# Designing a minibinder for a streptococcal DUF4325 protein

A tyrosine is the most distinctive residue of this site on a DUF4325 domain-containing protein from Streptococcus. It sits in a loop of mostly small or aliphatic residues, and a second loop and the ends of nearby helices complete the surface. The binder is a helical miniprotein of 91 residues.

Target sequence: MKEIKLTFKKTYISLAGNPEGKEIFKNQIKPYIQDEEKIKLIFPPEIENVASSFFQGLFEEELEKIGKKRVESKYTLVFENENLDYSIKEAID

Starting binder: MSKKEEKKLIKKLEAILVLLMSIVERNGDEKQIKKARKLAKKAKKSKDPIKRKKEVFKVVGKYMTENLKILTGPNSDPDFVIELLKLMKSR

Predicted complex (target, then binder):
């Protein structure tokens, strides 16, 4: 399973917006993945909030390419902030 | 309103709050960010759906009043305006 730890500016604790999600995928995920690979996406502890619009942007290209079922099986979300708990299914719902 | 519909409304209010906070974090100064975070924390702690909705409106209202420049800046997202209008309509 490949682990990708996402990075954000230190002052960001809230993630929202489709364009920002797309940008993170393009710059931090897309260059390092393959279609049949299992991916663990690690959100750093400073991230306290993530809106559905961010997840929509983050997974938009993958959902279009391989579909919902395959994205659900391919990705595992890990949040280093213990108060945050989203499954991949909830993120792409 | 059923418990299921209340849960759905609460989820929508949380999404609006997160979107507002992301805009403040990207465009606001340290003082504006600190103030908005304090109000947002209050809104998240409320167990009462009506009180939570009211606290979200307070945060949005203060943000809009104190930070008009940020609301009209490059991070003024049409999705934010749409979600805000939906929240205000569904009071």
């Amino acid at each position: 399973m490949k682990e990708i730890k996402l990075t954000f500016k230190k002052t960001y604790i809230s993630l929202a917006g489709n364009p920002e999600g797309k940008e993170i995928f393009k710059n931090q995920i897309k260059p390092y993945i393959q279609d049949e690979e299992k991916i663990k996406l690690i959100f750093p502890p400073e991230i306290e909030n993530v809106a559905s619009s961010f997840f929509q942007g983050l997974f938009e290209e993958e959902l279009e390419k391989i579909g919902k079922k395959r994205v659900e099986s391919k990705y595992t979300l890990v949040f280093e902030n213990e108060n945050l708990d989203y499954s991949i299914k909830e993120a792409i719902d | 309103m059923s418990k299921k519909e209340e849960k759905k409304l609460i989820k929508k209010l949380e999404a609006i709050l997160v979107l507002l906070m992301s805009i403040v974090e990207r465009n606001g100064d340290e003082k504006q960010i600190k103030k908005a975070r304090k109000l947002a924390k209050k809104a998240k702690k409320s167990k009462d759906p009506i009180k939570r909705k009211k606290e979200v409106f307070k945060v949005v209202g203060k943000y809009m009043t104190e930070n008009l420049k940020i609301l009209t800046g490059p991070n003024s997202d049409p999705d934010f305006v749409i979600e805000l209008l939906k929240l205000m309509k569904s009071r």

All structures and outcomes here come from computation, not from experiment. Each variant is made from the best design so far and compared with it.

## The target's Tyr12 loop

Are E25L and R37Q together likely to make the binder stickier? Glu25, in binder helix 1, lies against the target's Tyr12, Ile13 and Ser14, hydrogen bonding to the backbone of the last two and to the serine side chain. Arg37, in helix 2, bonds to the target's Thr11 backbone and rests on Ile13.

Result: No, likely less sticky, and the starting design stays. The variant cannot be placed reliably on the target. Leucine's side chain makes no hydrogen bonds and glutamine is shorter than arginine, so either could weaken the hold on this loop.

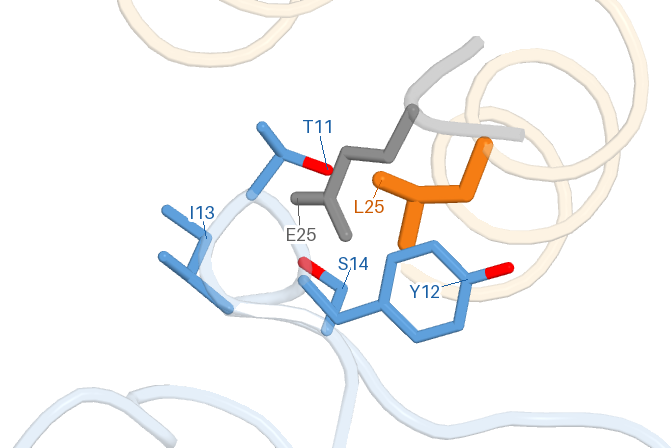
E25L, overlaid on the earlier design's pose near target residues Thr11 to Ser14, with the old side chain gray, the new one orange and the target blue. Each close-up shows one of several predicted models, with close polar atoms joined by dashes; the text follows the consensus of the predictions, so the two can differ.

Does the variant with L19H and R52L hold on more tightly? Leu19, in binder helix 1, touches the target's Ala16, while Arg52, in helix 3, has no lasting contact with the target.

Result: Seemingly yes, by a large margin, and both mutations are carried forward. His19 still touches Ala16, Leu52 stays off the target, and the binder's Asp77 now meets the target's Pro19. The binder may sit or fold better, but neither mutation can be credited alone.

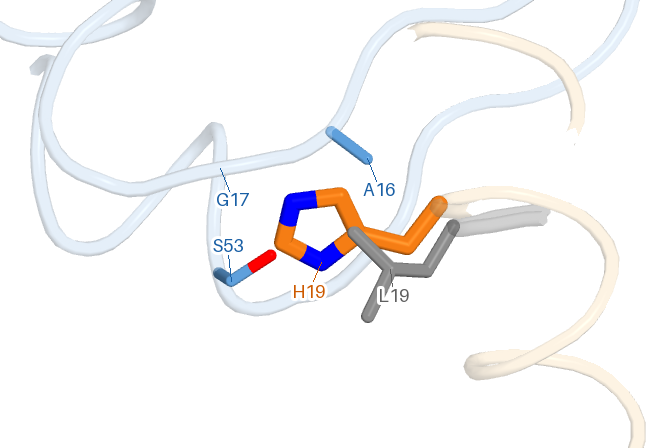
L19H beside the target's Ala16, Gly17 and Ser53.

Do E25N and R37Y damage binding? They replace the binder's glutamate that bonds to the target's Ile13 and Ser14, and its arginine that bonds to Thr11.

Result: They do; predicted binding suffers greatly, and the pair is dropped. No dependable bound arrangement emerges. Asparagine is shorter than glutamate and uncharged, and tyrosine lacks arginine's flexible reach, so the loop's backbone plausibly loses its partners.

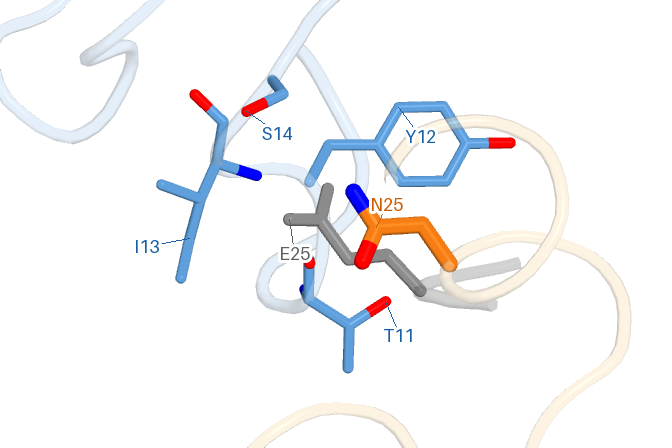
E25N near the target's Thr11, Tyr12, Ile13 and Ser14.

## The face of binder helix 1

How does A15N affect the thermodynamic favourability of binding? The binder's Ala15 only grazes the target's Ala51.

Result: It is predicted to go up, and A15N is kept. Asn15 settles against Ala51 and hydrogen bonds to both the backbone and side chain of the target's Ser52, while the binder's Val18 gains contact with Val50. The amide apparently reaches polar groups that a methyl cannot use.

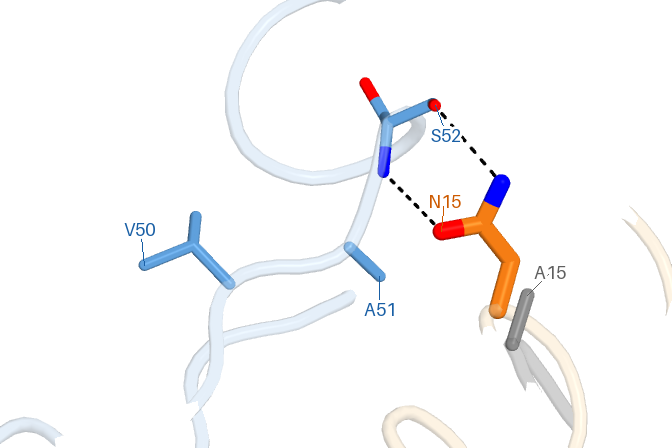
A15N beside the target's Val50, Ala51 and Ser52.

Are M21Q and E25D likely to make the binder stickier? The binder's Met21 brushes the target's Ser14, and Glu25 touches and bonds to Ile13 and Ser14.

Result: No, likely less sticky, so neither is kept. Gln21 rests against Ser14. Asp25 retains the backbone bonds to Ile13 and Ser14, touches Tyr12 and Ile13, and bonds through its own backbone to Thr11, but loses the bond to Ser14's side chain. The binder's Arg37 leaves Thr11 and Ile13 for a salt bridge with the target's Glu48. The shorter acid may shift the binder, though Gln21 could share responsibility.

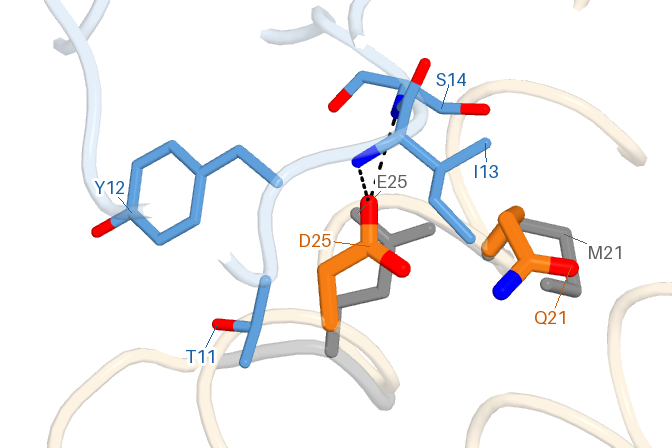
E25D and M21Q with target residues Thr11 to Ser14.

Does the variant with V18I and M21V hold on more tightly? The binder's Val18 lies on the target's Asn49, Val50 and Ala51, and Met21 skims Ser14.

Result: Seemingly yes, and both mutations are carried forward. Ile18 meets the same residues, and Val21 still only skims Ser14. A snugger fit is possible, but the contacts do not explain the gain.

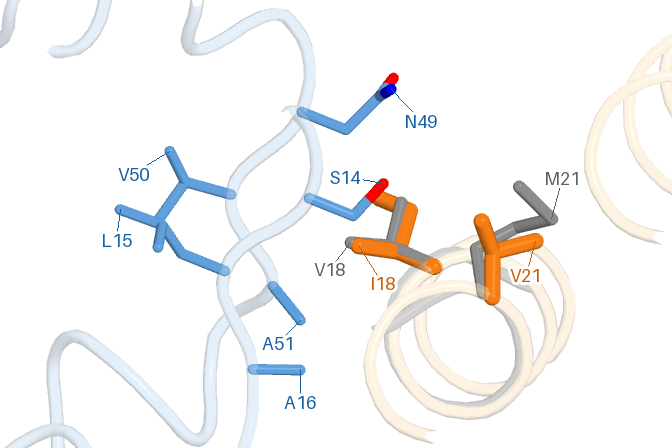
V18I and M21V with target residues Ser14 to Ala16 and Asn49 to Ala51.

Does S22K damage binding? The binder's Ser22 sits against the target's Ser14.

Result: It does; predicted binding suffers greatly, and Ser22 stays. Lys22 touches the target's Ala16, bonds to its backbone and forms a salt bridge with Glu20. The binder's Lys11 gains contacts with the target's Ser52 and Glu90, and its Asn15 with Ser53. However, Ile18 loses the target's Val50, and Glu25 stops resting on Tyr12 and Ile13. The long side chain seems to push the binder out of its seat, at a cost the new bonds do not repay.

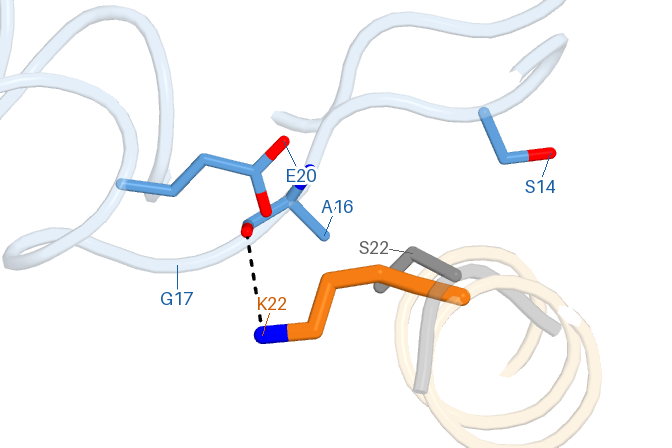
S22K beside the target's Ser14, Ala16, Gly17 and Glu20.

## The target's Asn49 patch and the binder's framework

How does S46A affect the favourability of binding? Ser46 lies in a binder loop and has no persistent target contact.

Result: It is predicted to be essentially unaffected, and the mutation is not adopted. Ala46 also stays clear of the target, so the hydroxyl appears dispensable.

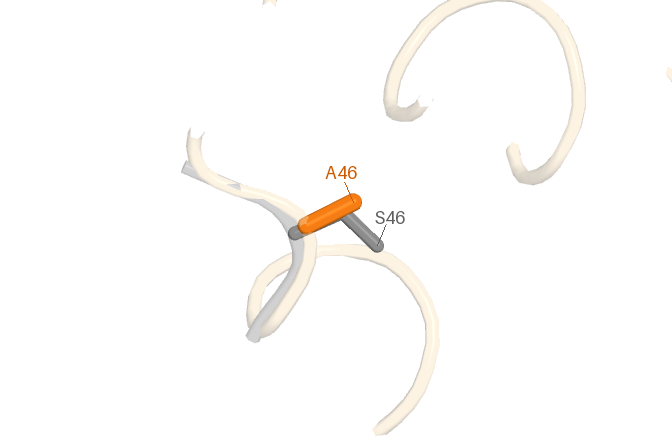
S46A, with no target residue close enough to draw.

Are I18L and R37Y likely to make the binder stickier? The binder's Ile18 covers the target's Asn49 to Ala51, and Arg37 holds Thr11 and Ile13.

Result: No, likely far less sticky, and both are discarded. The variant has no reliable position on the target. As every variant lacking Arg37 has fared worse, R37Y is a suspect, but leucine's different branching may also matter.

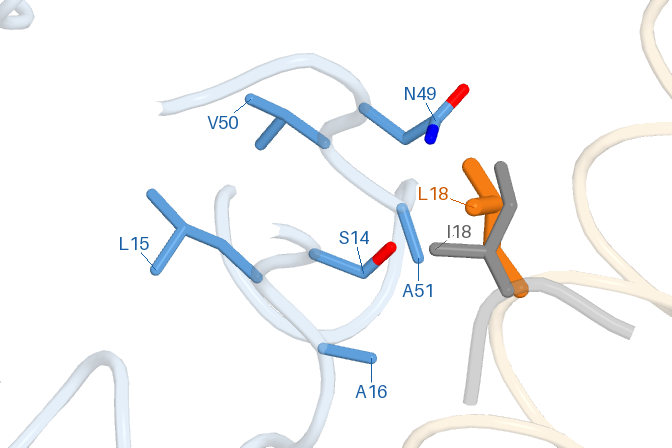
I18L with target residues Ser14 to Ala16 and Asn49 to Ala51.

Does the M64V variant hold on more tightly? Met64, in binder helix 3, makes no regular contact with the target.

Result: Seemingly not; its grip stays similar, and Met64 remains. Val64 is also away from the interface, and the fold appears to tolerate the smaller side chain.

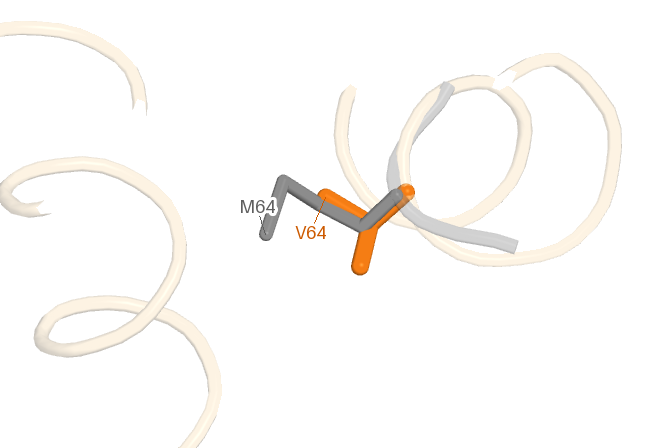
M64V, with no target residue in view.

Does I18V damage binding? This restores the binder's original valine where Ile18 touches the target's Asn49, Val50 and Ala51.

Result: It doesn't; predicted binding is stable, and Ile18 is retained. Val18 keeps Asn49 and Ala51 but loses Val50. That contact evidently adds little, which suggests that M21V supplied much of the earlier pair's gain.

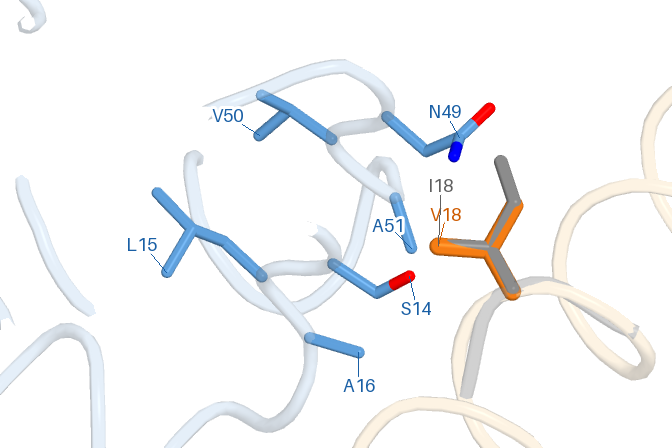
I18V with target residues Ser14 to Ala16 and Asn49 to Ala51.

## Binder Arg37 and the scaffold behind the interface

How do N75D and K89L affect the favourability of binding? Asn75 sits in a binder loop and Lys89 in helix 4, and neither consistently touches the target.

Result: It is predicted to go down sharply, and both are dropped. The new residues stay off the target too, so contacts offer no explanation. Added negative charge might disturb the nearby loop carrying the binder's Asp77.

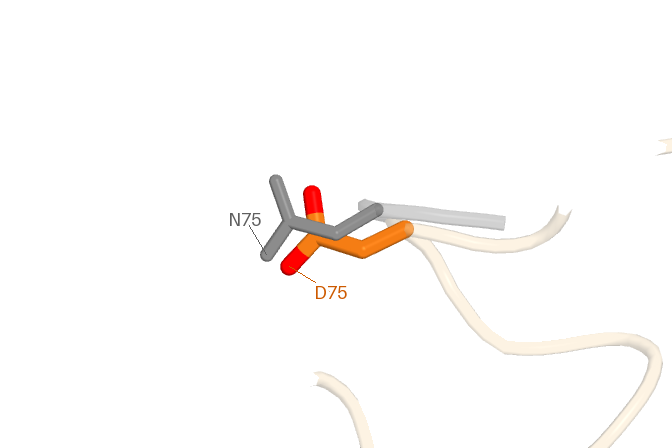
N75D, with no target residue nearby.

Are Y63M and N75D likely to make the binder stickier? The binder's Tyr63, in helix 3, is out of regular contact with the target, as is Asn75.

Result: No, likely far less sticky, and neither is kept. Met63 and Asp75 gain no target partners. N75D is common to this loss and the previous one, which casts suspicion on it, though it is never tested alone.

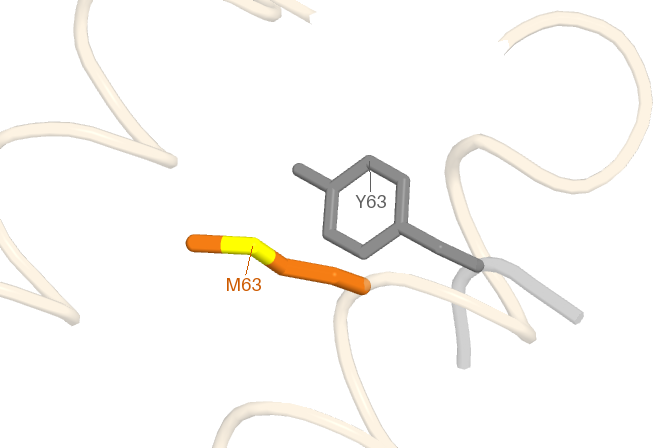
Y63M, with no target residue close enough to show.

Does the R37K variant hold on more tightly? The binder's Arg37 bonds to the target's Thr11 backbone and leans on Ile13.

Result: Seemingly not; its grip loosens greatly, and Arg37 stays. Lys37 still touches Ile13 but loses the Thr11 bond, and the binder's Glu25 loses Tyr12. Since the charge is preserved, arginine's reach and broad hydrogen-bonding guanidinium group are probably what matter.

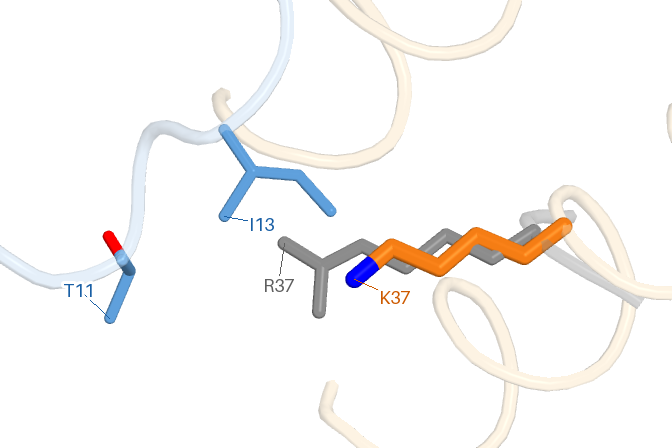
R37K beside the target's Thr11 and Ile13.

Do L68P and R91N damage binding? Leu68 is in binder helix 3 and Arg91 ends the chain, both without lasting target contacts.

Result: They do; predicted binding suffers greatly, and both are dropped. Neither replacement engages the target. Proline lacks the backbone NH that a helix relies on, so a distorted scaffold is a plausible cause.

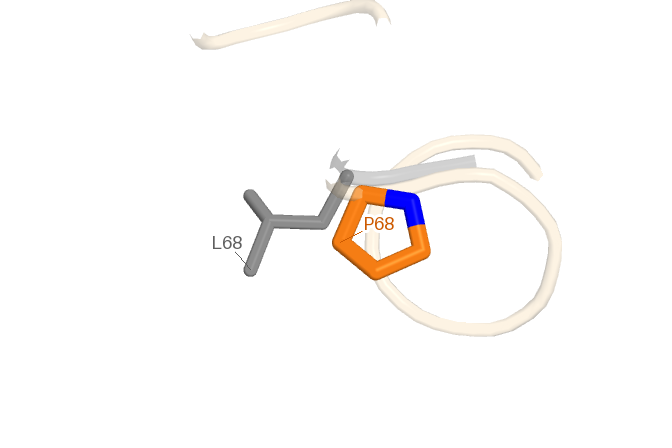
L68P, with no target residue in range.

How do L39Y and L68P affect the favourability of binding? The binder's Leu39, in helix 2, lies off the interface, like Leu68.

Result: It is predicted to go down sharply, and neither is adopted. Both new side chains remain off the target. The shared proline again suggests a damaged helix, although the bulky tyrosine may contribute.

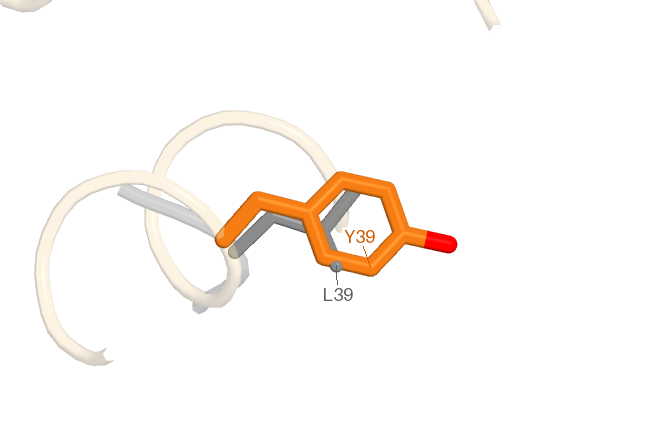
L39Y, with no target residue near enough to draw.

Are Y63M and M64V likely to make the binder stickier? These neighbours in binder helix 3 have no persistent target partners.

Result: No, likely less sticky, so the pair is discarded. Neither gains a contact. Because M64V alone changes little, Y63M is the likelier cause, perhaps because the aromatic ring supports the fold.

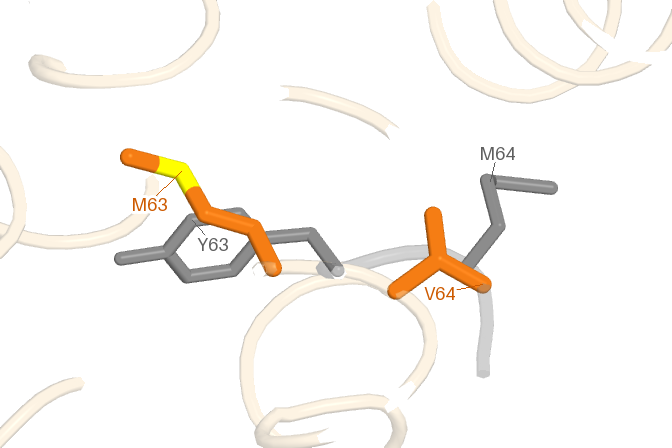
Y63M and M64V, with no target residue in view.

Does the variant with I50K and M64V hold on more tightly? Ile50 and Met64 both lie in binder helix 3 without regular target contact.

Result: Seemingly not; its grip stays similar, and neither is kept. Lys50 and Val64 also stay clear of the target, and the scaffold appears to accept both.

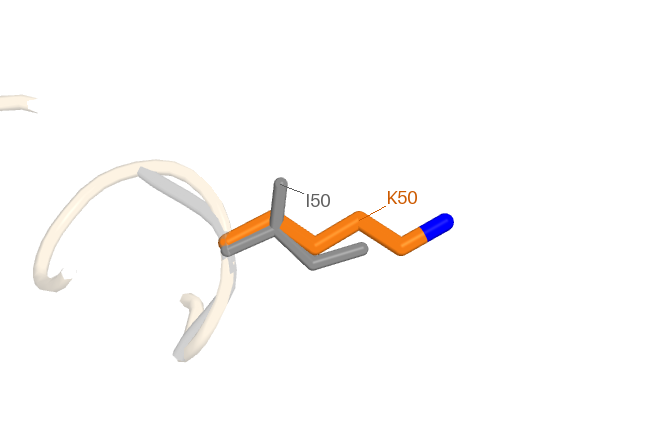
I50K, with no target residue nearby.

## The whole interface

The best design overall carries A15N, V18I, L19H, M21V and R52L. It is predicted to bind far better than the starting design, and its interface is modelled with confidence.

Final binder: MSKKEEKKLIKKLENILIHLVSIVERNGDEKQIKKARKLAKKAKKSKDPIKLKKEVFKVVGKYMTENLKILTGPNSDPDFVIELLKLMKSR

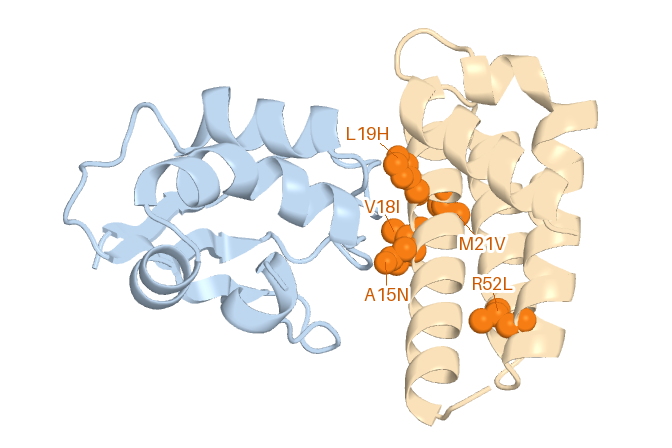
The final complex, with the target pale blue, the binder pale orange and the side chains that differ from the start as orange spheres.

The predictions favour a binder that hydrogen bonds to the backbone of the target's Thr11 to Ser14 loop. Binder Glu25 serves Ile13 and Ser14, and Arg37 serves Thr11, where even lysine falls short. Arg26, which is never varied, touches Tyr12, bonds to the Ser14 backbone and pairs with the target's Glu20.

Along binder helix 1, they favour asparagine at 15 to bond with the target's Ser52, isoleucine or valine at 18 over Asn49 to Ala51, probably valine at 21, and a small serine at 22 against Ser14. His19, on the target's Ala16, and Leu52 are supported only as a pair, and their arrival brings binder Asp77 onto the target's Pro19.

The predictions argue against replacing Arg37 or putting lysine at 22. With less certainty, since these mutations come only in pairs, they also disfavour changing Glu25, losing Tyr63, and placing proline at 68 or aspartate at 75. A favoured design preserves both the bonds to the target's loop and the scaffold that positions them.